Side-chain replacements in a minibinder against UPF0102 protein E4H23_08640

The surface that the binder covered on the bacterial UPF0102 protein E4H23_08640 had two parts: a helical face mixing small, aromatic and polar side chains, and a largely hydrophobic stretch of strands bordered by loops. All structures and binding outcomes described here came from computed predictions of the interface, not from measurement.

The target sequence was: MDKKTIGLNGEQAAAAYLKNKGFKIIQANYRMAGAEVDIIASTGDILCFIEVKTRKTCDYGAPEAFVTRAKQLKIIRAAKVFSARKPYRQYRVRFDVVSVLRSTDAMACDHLENAFEE

The starting design, a 67-residue minibinder, was: RRRPRLLPAQIFVPDEDGELVALDVIFDRRTRIATVFETGRPERAVRIKLKGPPETPHDLFRALLAQ

Structure prediction before any mutation:
Amino acid sequence: MDKKTIGLNGEQAAAAYLKNKGFKIIQANYRMAGAEVDIIASTGDILCFIEVKTRKTCDYGAPEAFVTRAKQLKIIRAAKVFSARKPYRQYRVRFDVVSVLRSTDAMACDHLENAFEE
Amino acid sequence: RRRPRLLPAQIFVPDEDGELVALDVIFDRRTRIATVFETGRPERAVRIKLKGPPETPHDLFRALLAQ
Repeated sequence: MDKKTIGLNGEQAAAAYLKNKGFKIIQANYRMAGAEVDIIASTGDILCFIEVKTRKTCDYGAPEAFVTRAKQLKIIRAAKVFSARKPYRQYRVRFDVVSVLRSTDAMACDHLENAFEE
Repeated sequence: RRRPRLLPAQIFVPDEDGELVALDVIFDRRTRIATVFETGRPERAVRIKLKGPPETPHDLFRALLAQ
């Protein structure tokens, strides 16, 4: 079984995508109050809380950007705690999804800004 | 106004060390040409004519994989 030789993971691709778009990655895998935020990144005066959704190319028909309201509320709660910290209080908060489509040898990202709101 | 003429995408491929190399893709809906280049090196672009017009970055990725 040779799955480990590919070494591809959707969060790694999402982080690389965001860096290439000029985002500053602040933290990955932030956990608070039973919620986990995959990536926290900033662009200008915007602090983005980003959910990464990875799918294989053979997964046709699946909604790429859907985040349940229950999960949205968990992420929003975690974001309120994180953004209350002194260096982040002045940022505008945004919730994004990065959809990652993975093949055997490559990945592609589709970034949905403002995917949900409080 | 109609859909934008250019459809951008990024593709990530691992190098020998497992680090991701980013490729930029720009698909021109009018000419149906996808221009593919390593991020930061647009002078080394490869141009590929596609038969179907992909609608989204993921559609474009699937179309390029079929080449």

The binder's first strand laid Q10, F12 and P14 along the target's helical side, with F12 also making a backbone hydrogen bond to target M107. Binder L20 joined in from the second strand, while P57, H58, F61, R62 and L65 on the binder's helix covered the target's strands and loops. Each variant was built on and compared with the reference, meaning the best design up to that point.

The predicted verdict on A22S was improved binding. The alanine, on the binder's second strand, had only grazed target N20, whereas serine hydrogen-bonded to it, and binder F12 gained contact with target A13. A small hydroxyl seemed a good partner for that amide. This variant became the reference.

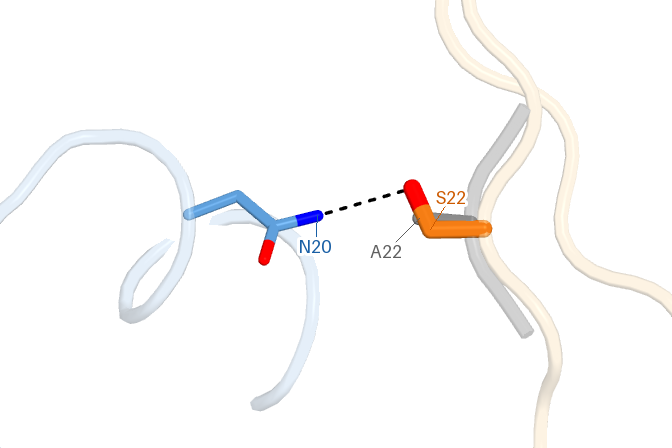
A22S beside target N20, with the old side chain gray, the new one orange and target residues blue. These views use one predicted model apiece and draw its polar contacts as dashes; a bond that most other predictions lack is treated as absent in the text.

H58F made predicted binding stronger and was carried forward. The histidine had hydrogen-bonded to the backbone of target S99 and A108. Phenylalanine gave up those bonds but still lay against target S99, V100, L101, A108 and D110, and added C109. Hydrophobic packing apparently mattered more here, even though binder P57 lost target D110 and binder R62 lost target T57 and Y60.

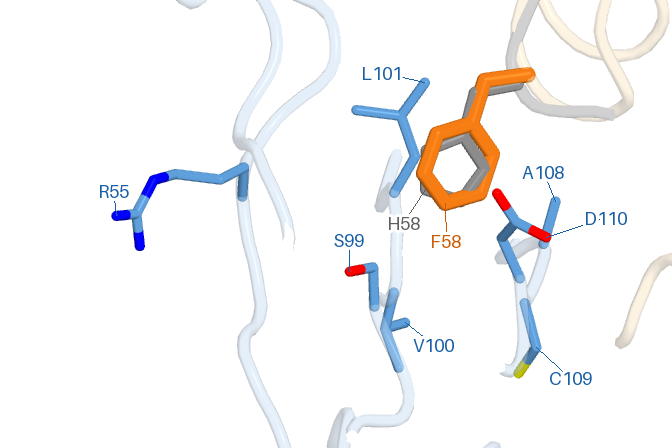
H58F among target S99, V100, L101, A108, C109 and D110.

When E16A+F61I+R62I+L65M was modeled, the complex was greatly destabilized. No reliable pose emerged, so there were no new contacts to read. Binder E16 had only brushed target K4, but the other replacements altered the helix face covering target T57, L101, S103 and A106 through A108. Losing the F61 ring was a plausible cause, though it was not isolated.

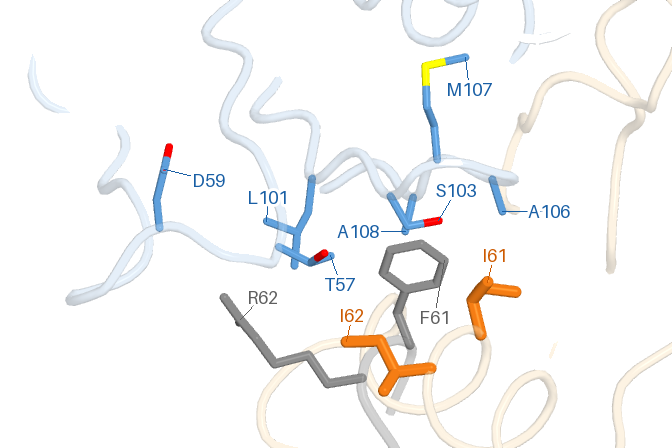
F61I+R62I laid onto the reference pose, near target T57, L101, S103 and A106 through A108.

For this binder, L6Y+D15N+S22A+T56S was predicted to hinder binding. Binder positions 6 and 56 had no lasting contact either way, and position 15 lost only a glancing one with target K4. Restoring alanine at 22 removed the hydrogen bond to target N20, the likeliest cause given the earlier gain from A22S alone.

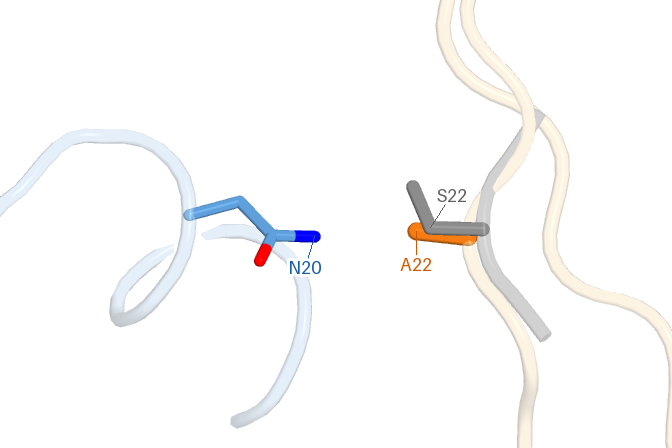
S22A beside target N20.

The computed verdict on R3L was essentially unchanged binding. Neither arginine nor leucine at this binder loop position engaged the target consistently, and the reference stayed as it was.

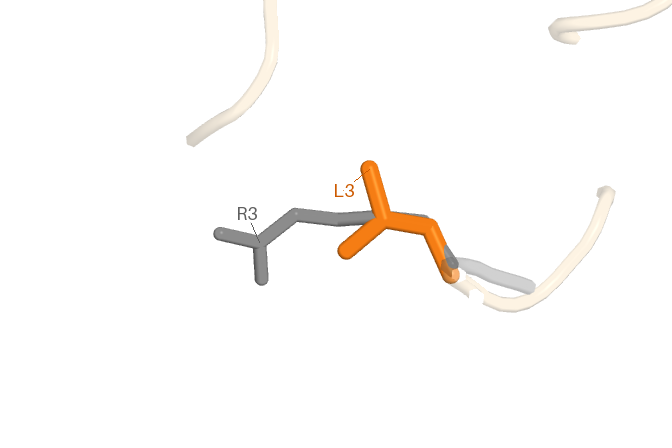
R3L, with no target residue close enough to be drawn.

D17F+R62Y made predicted binding much weaker. Binder position 17 had no stable contact before or after. On the binder's helix, R62 had rested on target L101, while tyrosine hydrogen-bonded to target D105 instead. The pose shifted, and binder F58 lost target S99, V100 and C109. New contacts with target Y60 and A108 apparently could not compensate.

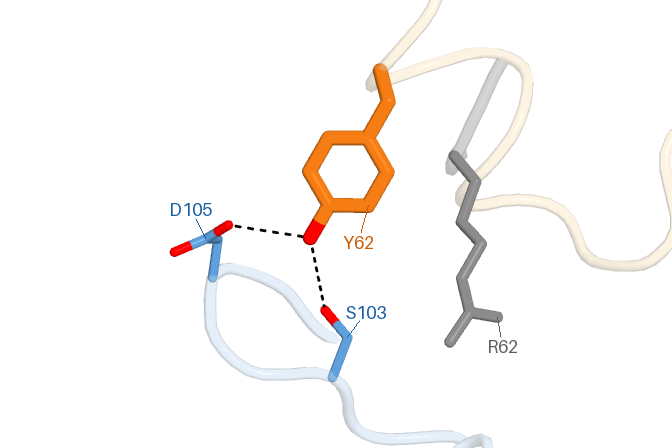
R62Y near target S103 and D105, with the old binder laid onto the new pose.

When R3L+L6F+P53S+P57V was modeled, the complex was stabilized, and all four replacements entered the reference. Binder positions 3, 6 and 53 remained without lasting contacts. At 57, on the binder's helix, valine just reached target C109 where proline had no stable partner. These contacts did little to explain the gain.

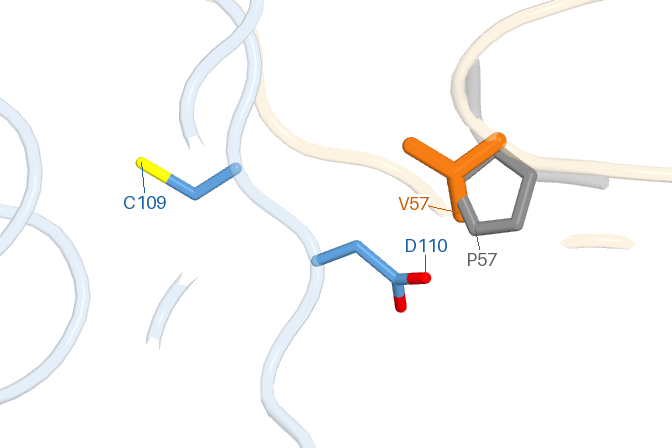
P57V near target C109 and D110.

V57L hindered predicted binding severely. The longer leucine settled against target C109, which valine had only skimmed, and binder V13 gained contact with target A106. The contacts did not explain the loss, although room for a larger side chain may have been limited.

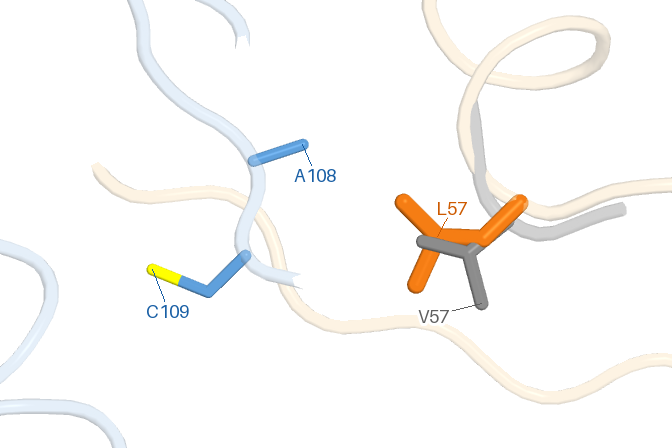
V57L beside target A108 and C109.

For L20S, the predicted verdict was sharply reduced binding. Leucine had reached from the binder's second strand to target Q12, A13 and M107, spanning helix and strand. Serine met only target L8; binder P14 gained target D105, and binder L65 lost target S103. A small polar group was probably unable to replace that hydrophobic bridge.

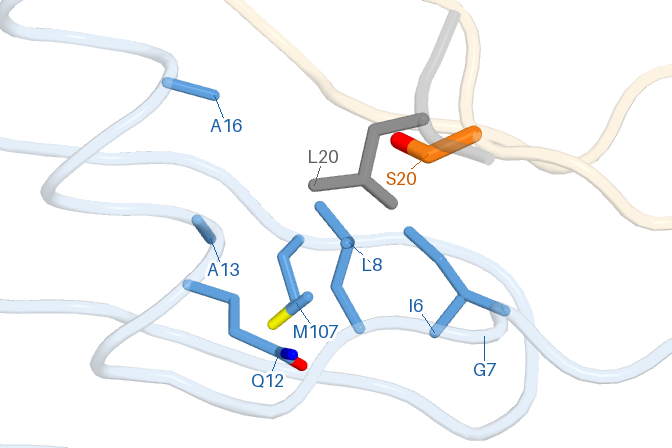
L20S with target L8, Q12, A13 and M107.

F12H made modeled binding far weaker. Histidine preserved the backbone hydrogen bond to target M107 and the packing against target A16 and Y17, but lost A13 and C109. With the backbone pairing intact, the smaller, more polar ring seemed to be what suited this site poorly.

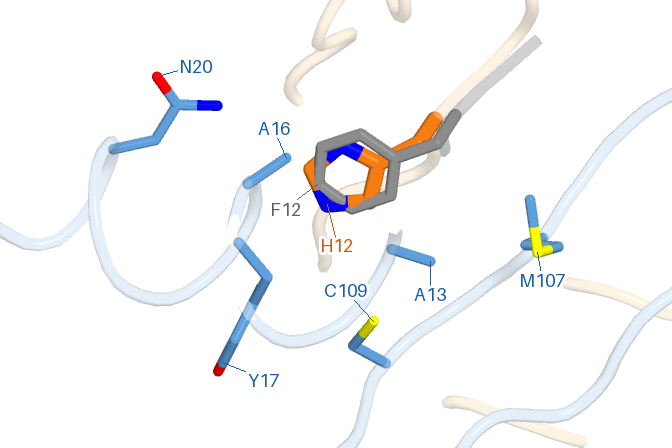
F12H among target A13, A16, Y17, M107 and C109.

Modeling L20S+F61L left the complex heavily destabilized, with no dependable placement of the binder. In the reference, both binder residues had touched target M107, and F61 also covered target T57, L101, A106 and A108. Since L20S was already very damaging alone, the effect of F61L could not be separated out.

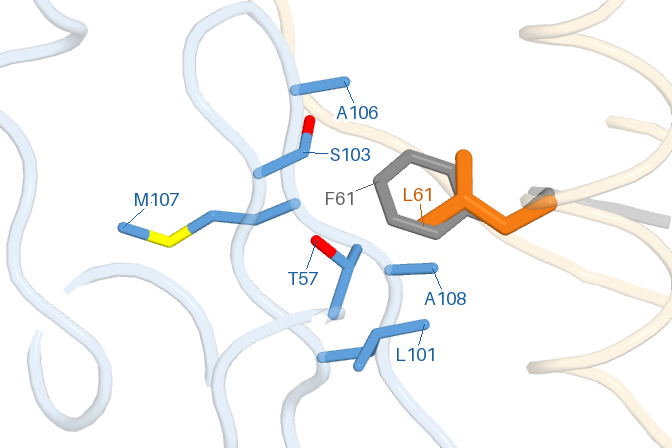
F61L with target T57, L101, S103 and A106 through A108.

For this binder, A45R was predicted to be roughly binding-neutral and was not kept. It put a long, charged side chain on a binder loop, but like the alanine it found no regular partner on the target.

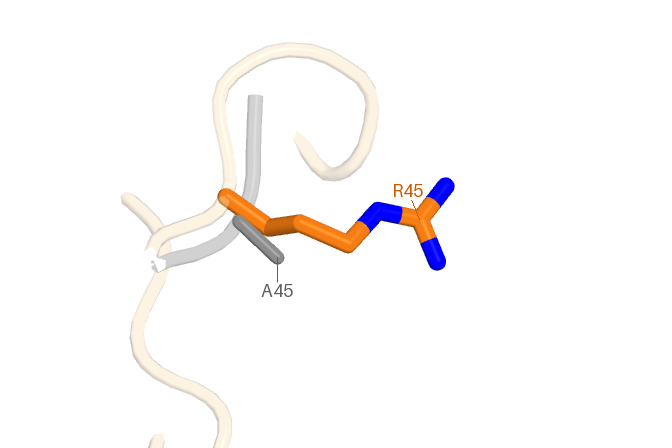
A45R, with no target residue within drawing range.

The modeled verdict on D17R+T39V+R41K+E55D was little change in binding, so the reference stood. All four sat in binder loops. Position 39 grazed target N20 as either threonine or valine, and the others formed no persistent contacts.

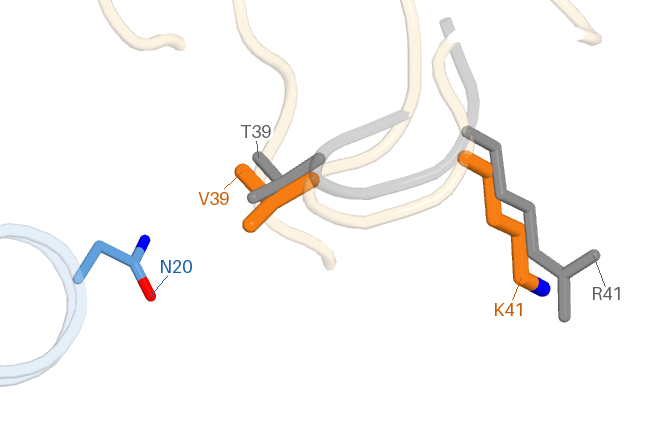
T39V+R41K near target N20.

Q10W+D17E made predicted binding stronger, and both were carried forward. Binder Q10 had lain against target Y17 and N20 and hydrogen-bonded to the latter. Tryptophan lost that bond but kept the packing and extended it to target K21, while binder F12 lost target A13. As binder position 17 stayed out of the interface, the broad indole was the probable contributor, though it was not tested alone.

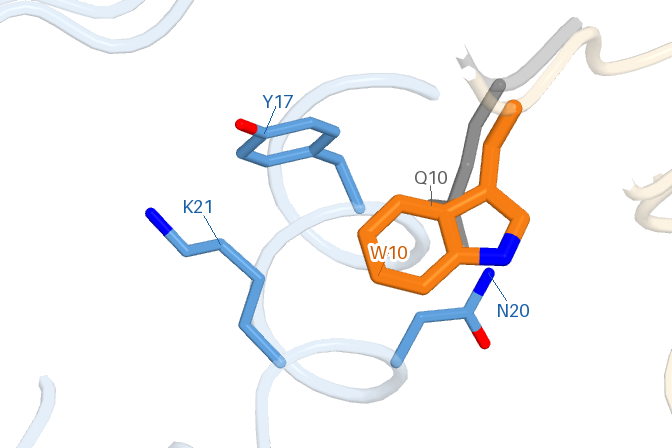
Q10W against target Y17, N20 and K21.

When L65Y was modeled, the complex was destabilized. Leucine, near the end of the binder's helix, had rested on target S103. Tyrosine went to target A106 instead, and binder F61 picked up S103. The bulkier ring may have fitted this edge less well, though the contacts gave no clear reason.

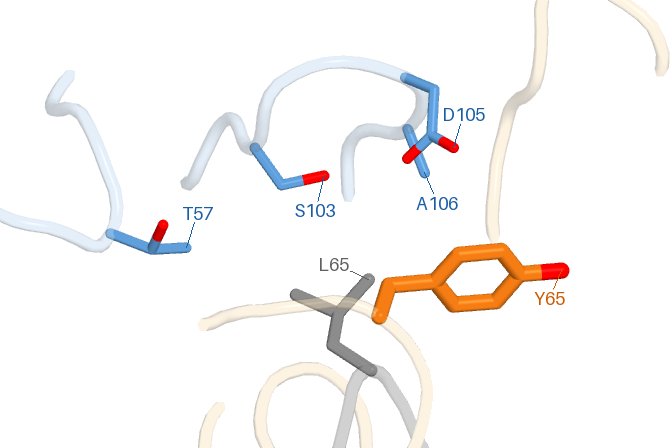
L65Y near target T57, S103, D105 and A106.

F58Y was predicted to hinder binding greatly. Tyrosine hydrogen-bonded to the backbone of target D59 and retained only target L101 from the phenylalanine's packing. Binder W10 lost target N20, and binder L20 lost target A13 and M107, although new contacts appeared, including a backbone bond between binder W10 and target C109. Satisfying the hydroxyl probably drew the ring out of its hydrophobic seat.

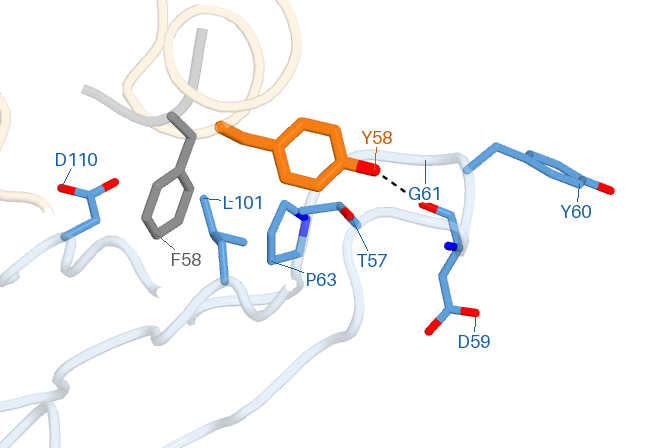
F58Y with target T57, D59, Y60, L101 and D110.

The computed verdict on W10L+L65Y was greatly reduced binding. The tyrosine again traded target S103 for A106. Leucine at binder position 10 kept target Y17 and N20 but lost K21, and binder S22 lost its hydrogen bond to target N20. The drop exceeded that from L65Y alone, supporting the value of the larger tryptophan.

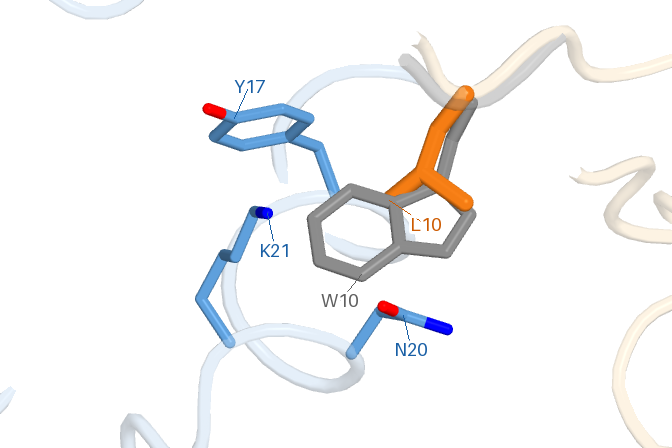
W10L against target Y17, N20 and K21.

W10Q+I11L+P14L+S53D made predicted binding weaker. On the binder's first strand, glutamine regained the hydrogen bond to target N20 but lost K21, L11 exchanged light contacts with target A106 and M107 for packing against A108, and L14 reached target K4 as well as L8. Binder position 53 remained uninvolved, while binder L20 lost target A13 and M107. The losses at binder positions 10 and 20 plausibly outweighed the additions.

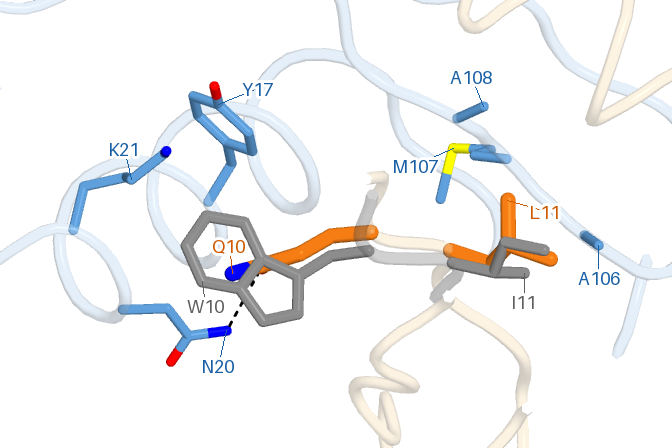
W10Q+I11L with target Y17, N20, K21 and A106 through A108.

With P14I modeled, the complex was strongly destabilized. Proline had sat against target L8, whereas isoleucine lay against target D105 and formed a backbone hydrogen bond with it. Meanwhile binder W10 lost target N20, and binder L20 lost target Q12 and A13. Proline may have held the binder's strands in a shape that matched the target's helix.

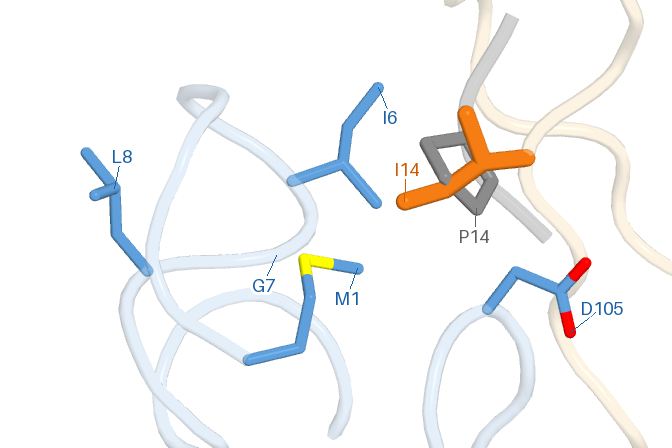
P14I near target I6, G7, L8 and D105.

The best design overall was the reference established by Q10W+D17E. It carried R3L+L6F+Q10W+D17E+A22S+P53S+P57V+H58F, had a confidently modeled interface, and was predicted to bind far better than the start.

Its sequence was: RRLPRFLPAWIFVPDEEGELVSLDVIFDRRTRIATVFETGRPERAVRIKLKGSPETVFDLFRALLAQ

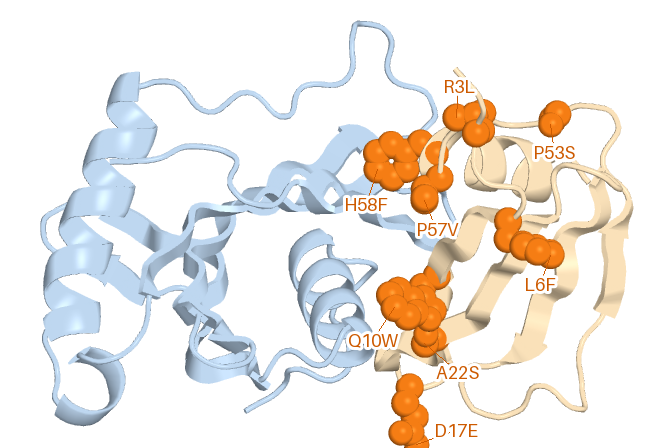
The whole final complex, with the target pale blue, the binder pale orange and side chains that differ from the start as orange spheres.

The predictions favored a binder that held both parts of the target surface with well-fitted hydrophobic side chains. On the helical side, that meant tryptophan at binder position 10 across target Y17, N20 and K21, phenylalanine at 12 with its backbone paired to target M107, proline at 14 against target L8, and leucine at 20 bridging helix and strand. Serine at 22 supplied a small hydrogen-bonding partner for target N20. Over the target's strands, they favored phenylalanine at binder position 58, valine over leucine at 57 and leucine over tyrosine at 65. Binder F61 and R62 seemed worth keeping against target L101, though neither was replaced alone.

The changes to avoid, by these predictions, were more polar side chains at binder positions 12, 20 and 58, and extra bulk at 14, 57 and 65. Replacements confined to binder loops made little difference, and new hydrogen bonds to target D59 or D105 did not pay when established packing was lost along the way.